# A nanobody against a bacterial HTH cro/C1-type protein

The nanobody covered a largely helical surface of its target, a bacterial HTH cro/C1-type domain-containing protein. The site ran from the N-terminal loop, across hydrophobic side chains on the first helix, to a patch formed by the next helix and a more distant loop. Structures and binding outcomes alike were computed, and none was measured.

Target sequence: MNVEIYENVWDALADTEQEAANLKARSALLYEIRKAVQRWGIPQEEAAKRLGLTRPRINDLLRGKLAKFSLDALVNIAASAHLDIEIRVKEVA

Starting nanobody: EVQLVESGGRLVRTGGSLRLSCAASGSTSGIIGMGWFRQAPGKEREVVALITRSDSFTWHADFVKGRFTISRDNAKNTVYLQMNSLKPEDTAVYYCAAADRATKRRYWGQGTQVTVSS

Here is the predicted structure of the unmutated complex.
């Protein structure tokens, strides 16, 4: 099989393998957090209150500004959103 | 099969602003993300900012520190780089790049020169 398929844009465009791996993890968490907030169907200010975030902070989150959020921050926000995080690691060939 | 055309690079003073544009054409349905890179003389090309196609997630390198913002239009075939508070060290050729999922290829534009004078 001669065709390679990227699973994630970060593998294609990030400068290093380490940066790509970090961005993949952060984008996965941000995706799930944004999806959870959308399911709540409440005003953004009320969602900020639930997540313990300021209005500018939740705006950055919902707009997908990955550079504004560390992996630690996203884990903490996911916990505030009552998301249970399960981490699976596999060796790649 | 994907063509990228950058525009907007020019000479500006320190502290000035520029907006770069990159229009993608050709077989664009496979593009999963786009970004801006730069290369100063004698240095390696480095990523400046990236944007995903599906979710419009953005990432900016630490060295821009909020001075640059990547965005795209509603048609999703054009990305922009708004560059504010420009410094002489921002002088470089700026390249647009696109990643295609189906071909696993990165496509590059021709580059646009940005020069920031003291």
């Amino acid at each position: 099989m001669n065709v390679e398929i990227y699973e994630n844009v970060w593998d294609a465009l990030a400068d290093t393998e380490q940066e790509a791996a970090n961005l993949k993890a952060r984008s996965a968490l941000l995706y799930e957090i944004r999806k959870a907030v959308q399911r709540w169907g409440i005003p953004q200010e009320e969602a900020a209150k639930r997540l313990g975030l300021t209005r500018p902070r939740i705006n950055d989150l919902l707009r997908g500004k990955l550079a504004k959020f560390s992996l630690d921050a996203l884990v903490n926000i996911a916990a505030s959103a009552h998301l249970d995080i399960e981490i699976r690691v596999k060796e790649v060939a | 099969e994907v063509q990228l055309v950058e525009s907007g690079g020019r000479l500006v003073r320190t502290g000035g602003s520029l907006r770069l544009s990159c229009a993608a054409s050709g077989s664009t349905s496979g593009i999963i993300g786009m970004g801006w890179f730069r290369q100063a003389p004698g240095k390696e090309r480095e990523v400046v900012a990236l944007i995903t196609r599906s979710d419009s997630f953005t990432w900016h390198a630490d060295f821009v520190k909020g001075r640059f913002t990547i965005s795209r239009d509603n048609a999703k075939n054009t990305v922009y780089l708004q560059m504010n508070s420009l410094k002489p060290e921002d002088t470089a050729v700026y390249y647009c790049a696109a990643a295609d999922r189906a071909t696993k290829r990165r496509y590059w534009g021709q580059g646009t020169q940005v020069t920031v004078s003291s």

Numbering is sequential along each chain and follows no antibody scheme. Each step edited the baseline, meaning the best predicted binder up to that point, and was compared with it.

## The CDR2 and CDR3 flanks

The first step, D55G+T58M, reduced predicted binding relative to the baseline. In CDR2, D55 had rested against target Y31 and held target R34 through a salt bridge and a backbone hydrogen bond, while T58 paired its main chain with target G64 and L66. The variant could not be placed reliably. Glycine removes the charge and loosens the backbone, but this step alone could not separate the edits.

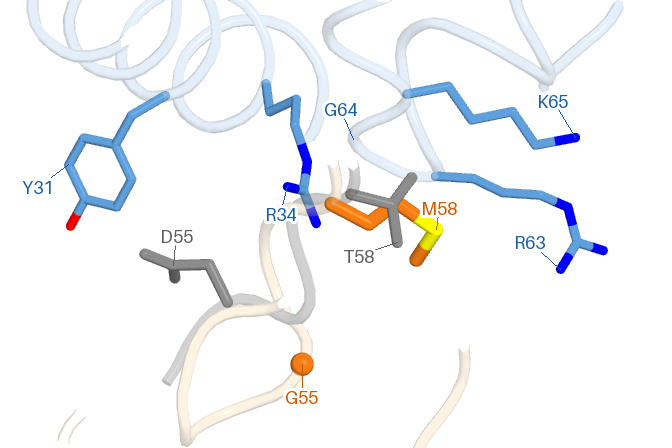
D55G+T58M near target Y31, R34, G64 and K65, with old side chains gray, new ones orange and target residues blue. Here and below, any dashes link polar atoms that lie close in one sampled model; the text goes by what most predictions agree on, which may be fewer bonds.

With R106S, modelled binding got far worse. This CDR3 arginine had lain against target A12 and L13, and with serine no dependable binding mode emerged. Arginine's long aliphatic stem can cover nonpolar surface that serine was probably too short to reach.

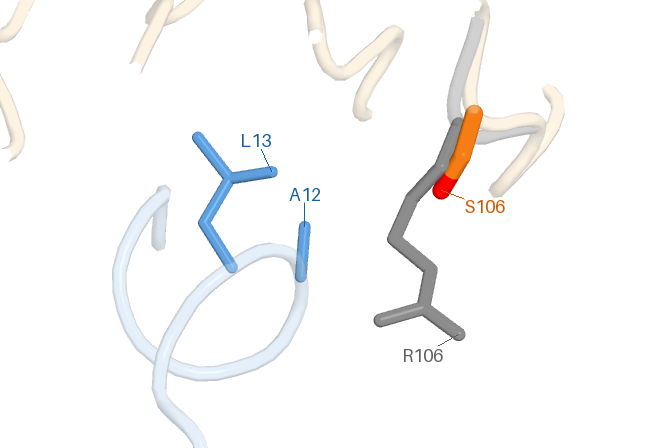
R106S laid onto the earlier design's pose, beside target A12 and L13.

T58M alone gave a binder predicted to be on par with the baseline, and was not kept. Methionine preserved the main-chain hydrogen bonds to target G64 and L66, added one to A67 and touched K65, all without evident gain. The position seemed to work through its backbone, which pointed to D55G as the costly edit in the first step.

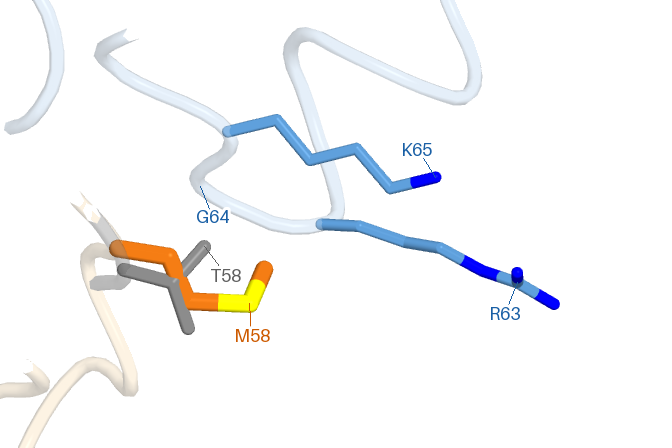
T58M beside target R63, G64 and K65.

The R101S variant was predicted to bind more avidly than the baseline, and replaced it. The CDR3 arginine had leaned on target I5, whereas serine only grazed target E7. These contacts did not explain the gain, though a long, flexible side chain may have cost more to immobilize than it returned.

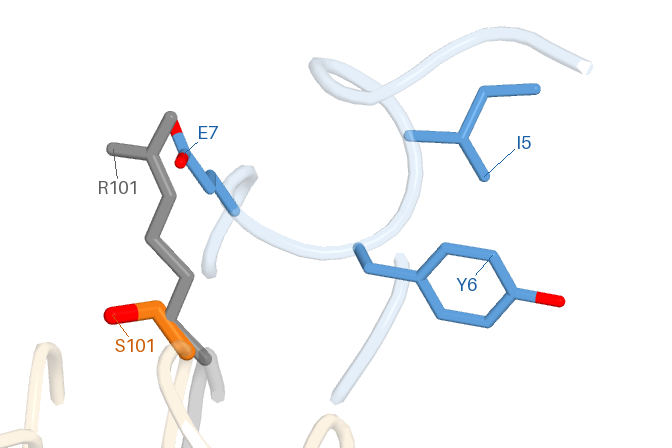
R101S beside target I5, Y6 and E7.

Introduced into this new baseline, D55A+T58R was a large setback for predicted binding. No convincing complex remained to compare with the old contacts at target Y31, R34, G64 and L66. Losing the acid beside R34 was again a plausible cause, but the new arginine, near target R63 and K65, could also have added repulsion.

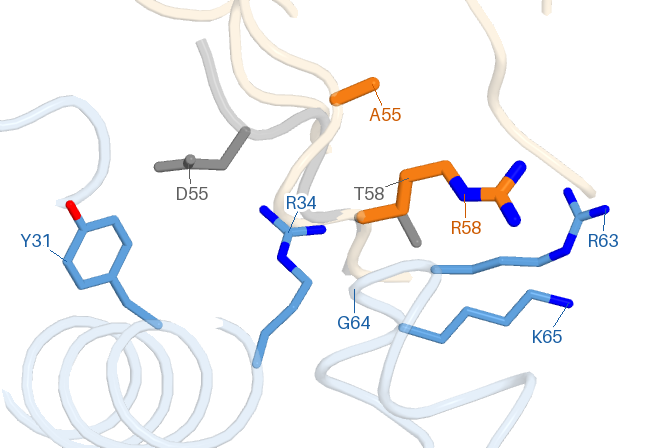
D55A+T58R laid onto the earlier design's pose, with target Y31, R34, R63, G64 and K65.

## Around the target's first helix

The expected effect of I32F+F57L on affinity was strongly detrimental. I32 in CDR1 had contacted target E7, N8 and V9, while F57 in CDR2 sat among target S27, L30, Y31, R34, G64 and L66. The variant's placement was uncertain. Both edits kept hydrophobic character, suggesting a problem of shape at one site or both.

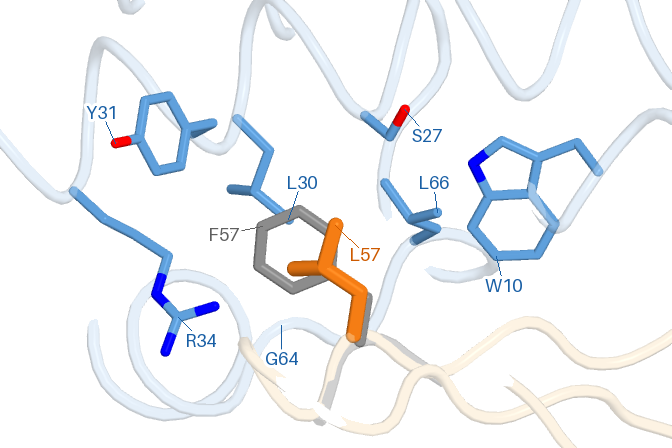
F57L among target W10, S27, L30, Y31, R34, G64 and L66.

What I32R+A99L did to computed binding was reduce it sharply. It put a charge where binder I32 had met target E7, N8 and V9, and enlarged the CDR3 alanine that touched target L13. Without a trustworthy model of the complex, neither edit could be singled out.

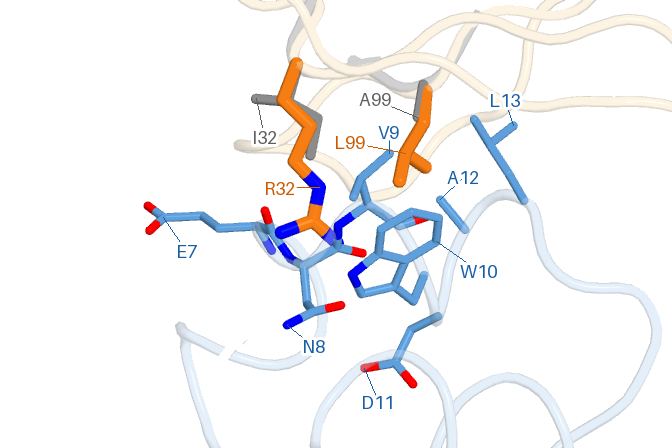
I32R+A99L laid onto the earlier design's pose, along target E7 through L13.

When it came to M34N+S54D, predicted binding got better, and both edits were carried forward. In CDR1, M34 had brushed target L13, and asparagine lightly touched both V9 and L13. Position 54 in CDR2 made no consistent target contact as either serine or aspartate. Such small differences left the source of the gain unexplained.

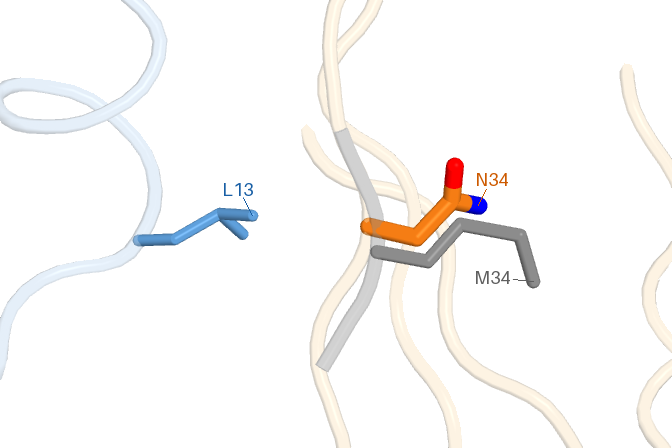
M34N beside target L13.

G35M made what was expected to be a far poorer binder than the baseline. This CDR1 glycine had only just reached target L13, and the methionine variant found no well-defined position on the target. There may have been no room for a large side chain, either at the interface or within the nanobody.

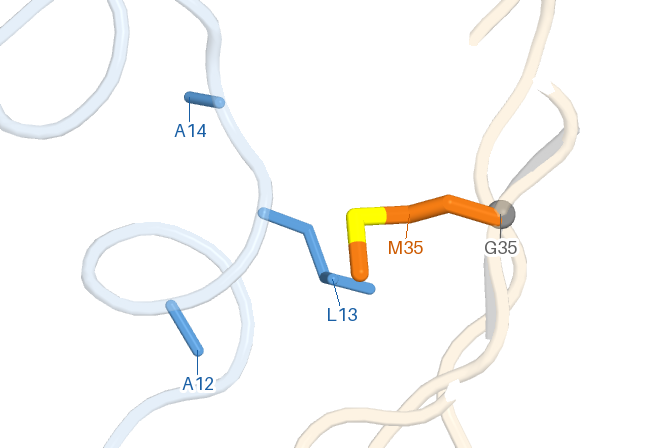
G35M laid onto the earlier design's pose, near target A12, L13 and A14.

The T52Y variant was predicted to bind much less avidly than the baseline. The CDR2 threonine had fitted against target V9 and W10, and with tyrosine the complex could not be modelled with confidence. A phenol ring was presumably too large for a space that suited a compact residue.

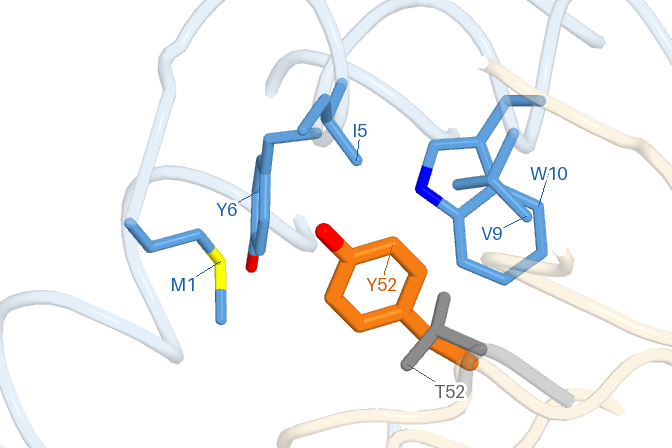
T52Y with target I5, Y6, V9 and W10.

Introduced into the binder, A99Y was a predicted improvement and joined the baseline. Alanine had reached only target L13. Tyrosine lay against target Y6, N8, V9, A12 and L13, and hydrogen-bonded to the backbone of Y6. Nearby, binder K104 gained packing and a salt bridge with target E7, and binder R106 gained a hydrogen bond to target Y6, although binder I32 lost contact with target V9. The ring appeared to fill unused space between the target's N-terminal loop and first helix, so bulk at position 99 was unlikely by itself to explain the I32R+A99L result.

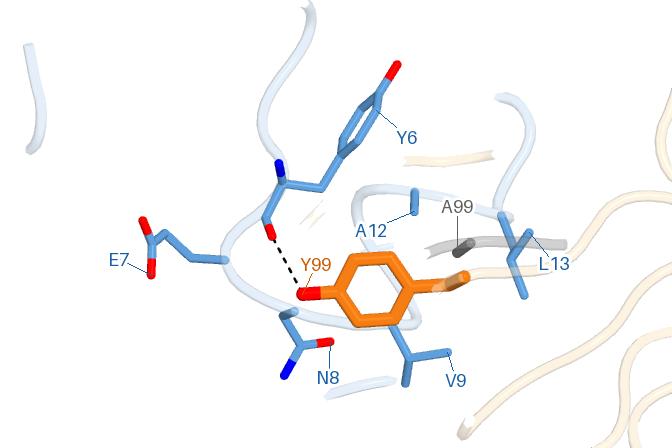
A99Y among target Y6, E7, N8, V9, A12 and L13.

## The pocket at target L30 and the surface under CDR1

The computed effect of F57Y on affinity was severely detrimental. Tyrosine retained most of the phenylalanine's neighbours, added target W10 and traded packing against target Y31 for a hydrogen bond to its backbone. Binder D55 also lost its contact with Y31. The new bond probably could not repay the cost of burying a hydroxyl and disturbing the fit around Y31.

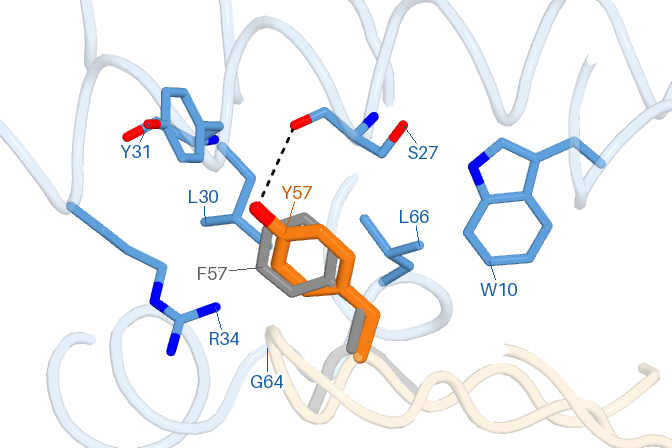
F57Y among target W10, S27, L30, Y31, R34, G64 and L66.

Relative to the baseline, F57V greatly reduced predicted binding. Valine touched target W10, L30 and L66 but gave up S27, Y31, R34 and G64. Although hydrophobic, it was apparently too short to span the pocket.

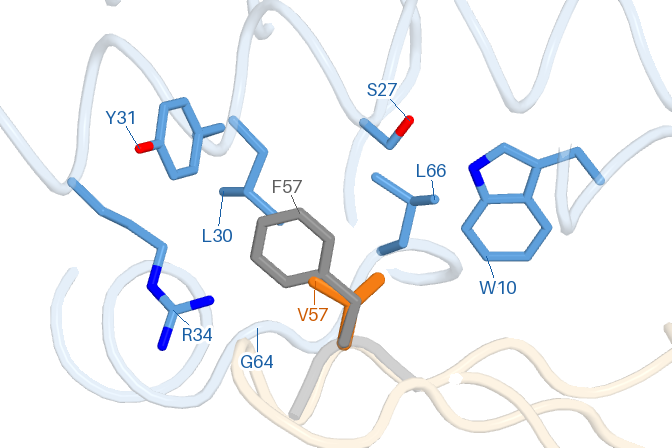
F57V with target W10, S27, L30, Y31, R34, G64 and L66.

As for G33Y, modelled binding got much worse. The CDR1 glycine had skimmed target V9 and L13, and the variant had no reliable docking arrangement. Tyrosine may have crowded the target helix or disrupted a loop conformation that depended on glycine.

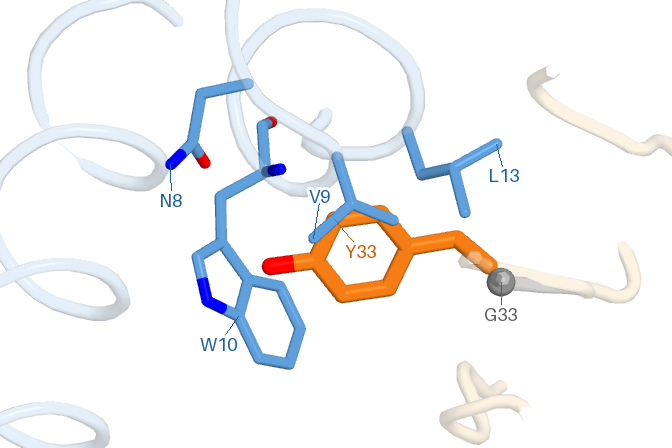
G33Y laid onto the earlier design's pose, near target N8, V9, W10 and L13.

F57L on its own was predicted to give a poorer binder than the baseline. Leucine kept target S27, L30, G64 and L66 but lost Y31 and R34, and binder D55 again parted from Y31. The penalty was milder than with valine or tyrosine, consistent with a pocket that preferred a full, nonpolar filling. It was also milder than with I32F+F57L, hinting that I32F had contributed there, although the baselines differed.

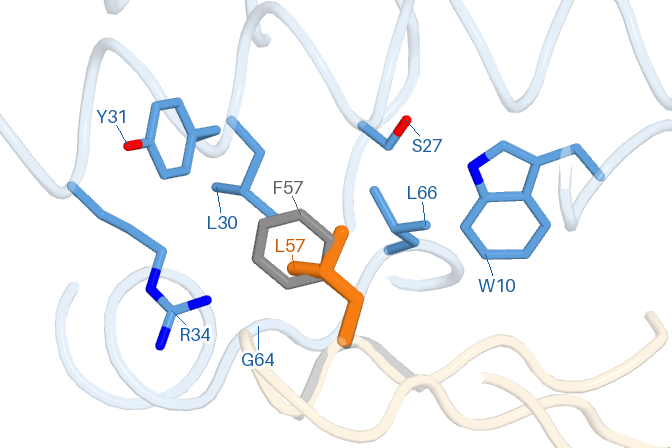
F57L beside target W10, S27, L30, Y31, R34, G64 and L66.

The G35Y variant was expected to bind far less avidly than the baseline. Glycine's glancing contact with target L13 gave way to an ill-defined complex, as it had with methionine. Two chemically different side chains with the same result suggested a lack of space.

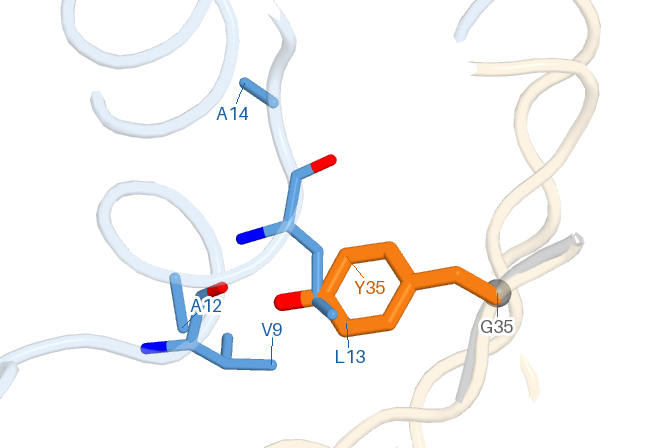
G35Y laid onto the earlier design's pose, near target V9, A12, L13 and A14.

## The charged rim

In this binder, D55I+K104Y was a major setback for predicted binding. D55 had contacted target Y31 and made a backbone hydrogen bond to R34, by now without the salt bridge. K104 in CDR3 had lain against target I5 and E7, paired its backbone with Y6 and formed a salt bridge with E7. The variant could not be positioned with any certainty, and either edit might have been responsible.

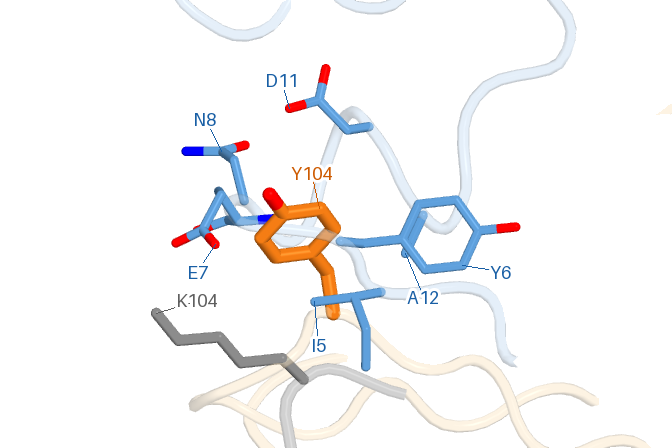
K104Y laid onto the earlier design's pose, near target I5, Y6, E7 and N8.

## The interface as a whole

The best design carried M34N+S54D+A99Y+R101S. It was predicted to bind far better than the start, and its interface was modelled with confidence.

Final nanobody: EVQLVESGGRLVRTGGSLRLSCAASGSTSGIIGNGWFRQAPGKEREVVALITRDDSFTWHADFVKGRFTISRDNAKNTVYLQMNSLKPEDTAVYYCAAYDSATKRRYWGQGTQVTVSS

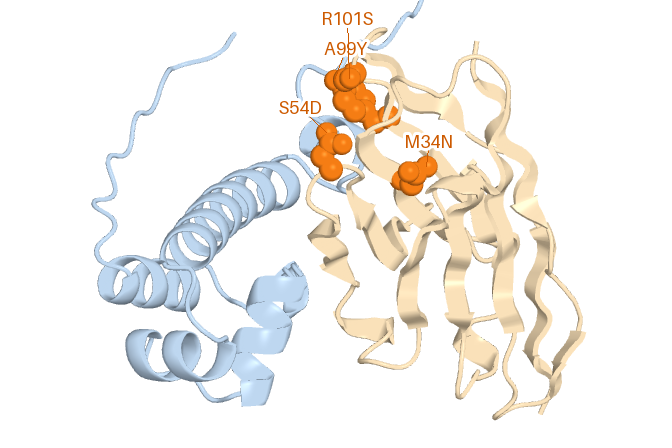
The whole final complex, with the target pale blue, the binder pale orange and side chains that differ from the start as orange spheres.

The predictions favored two aromatic anchors on the binder: phenylalanine at 57, in the pocket around target L30, Y31 and L66, and tyrosine at 99, spanning target Y6 to L13. Binder F37, L50 and a compact T52 covered target W10 and L13, while W59 met target L23, L66 and A67. Of those supporting residues, only T52 was varied. Position 58 supplied backbone hydrogen bonds and accepted threonine or methionine.

At the edges, the predictions favored a long arginine at binder 106, which finally also formed a salt bridge with target E4, and serine over arginine at 101. They supported keeping binder D55 and, less certainly, K104, though both were changed only alongside other edits. N34 and D54 were likewise supported only as a pair. The changes to avoid were bulky side chains at binder 33, 35 and 52, and a smaller or hydroxyl-bearing replacement for F57.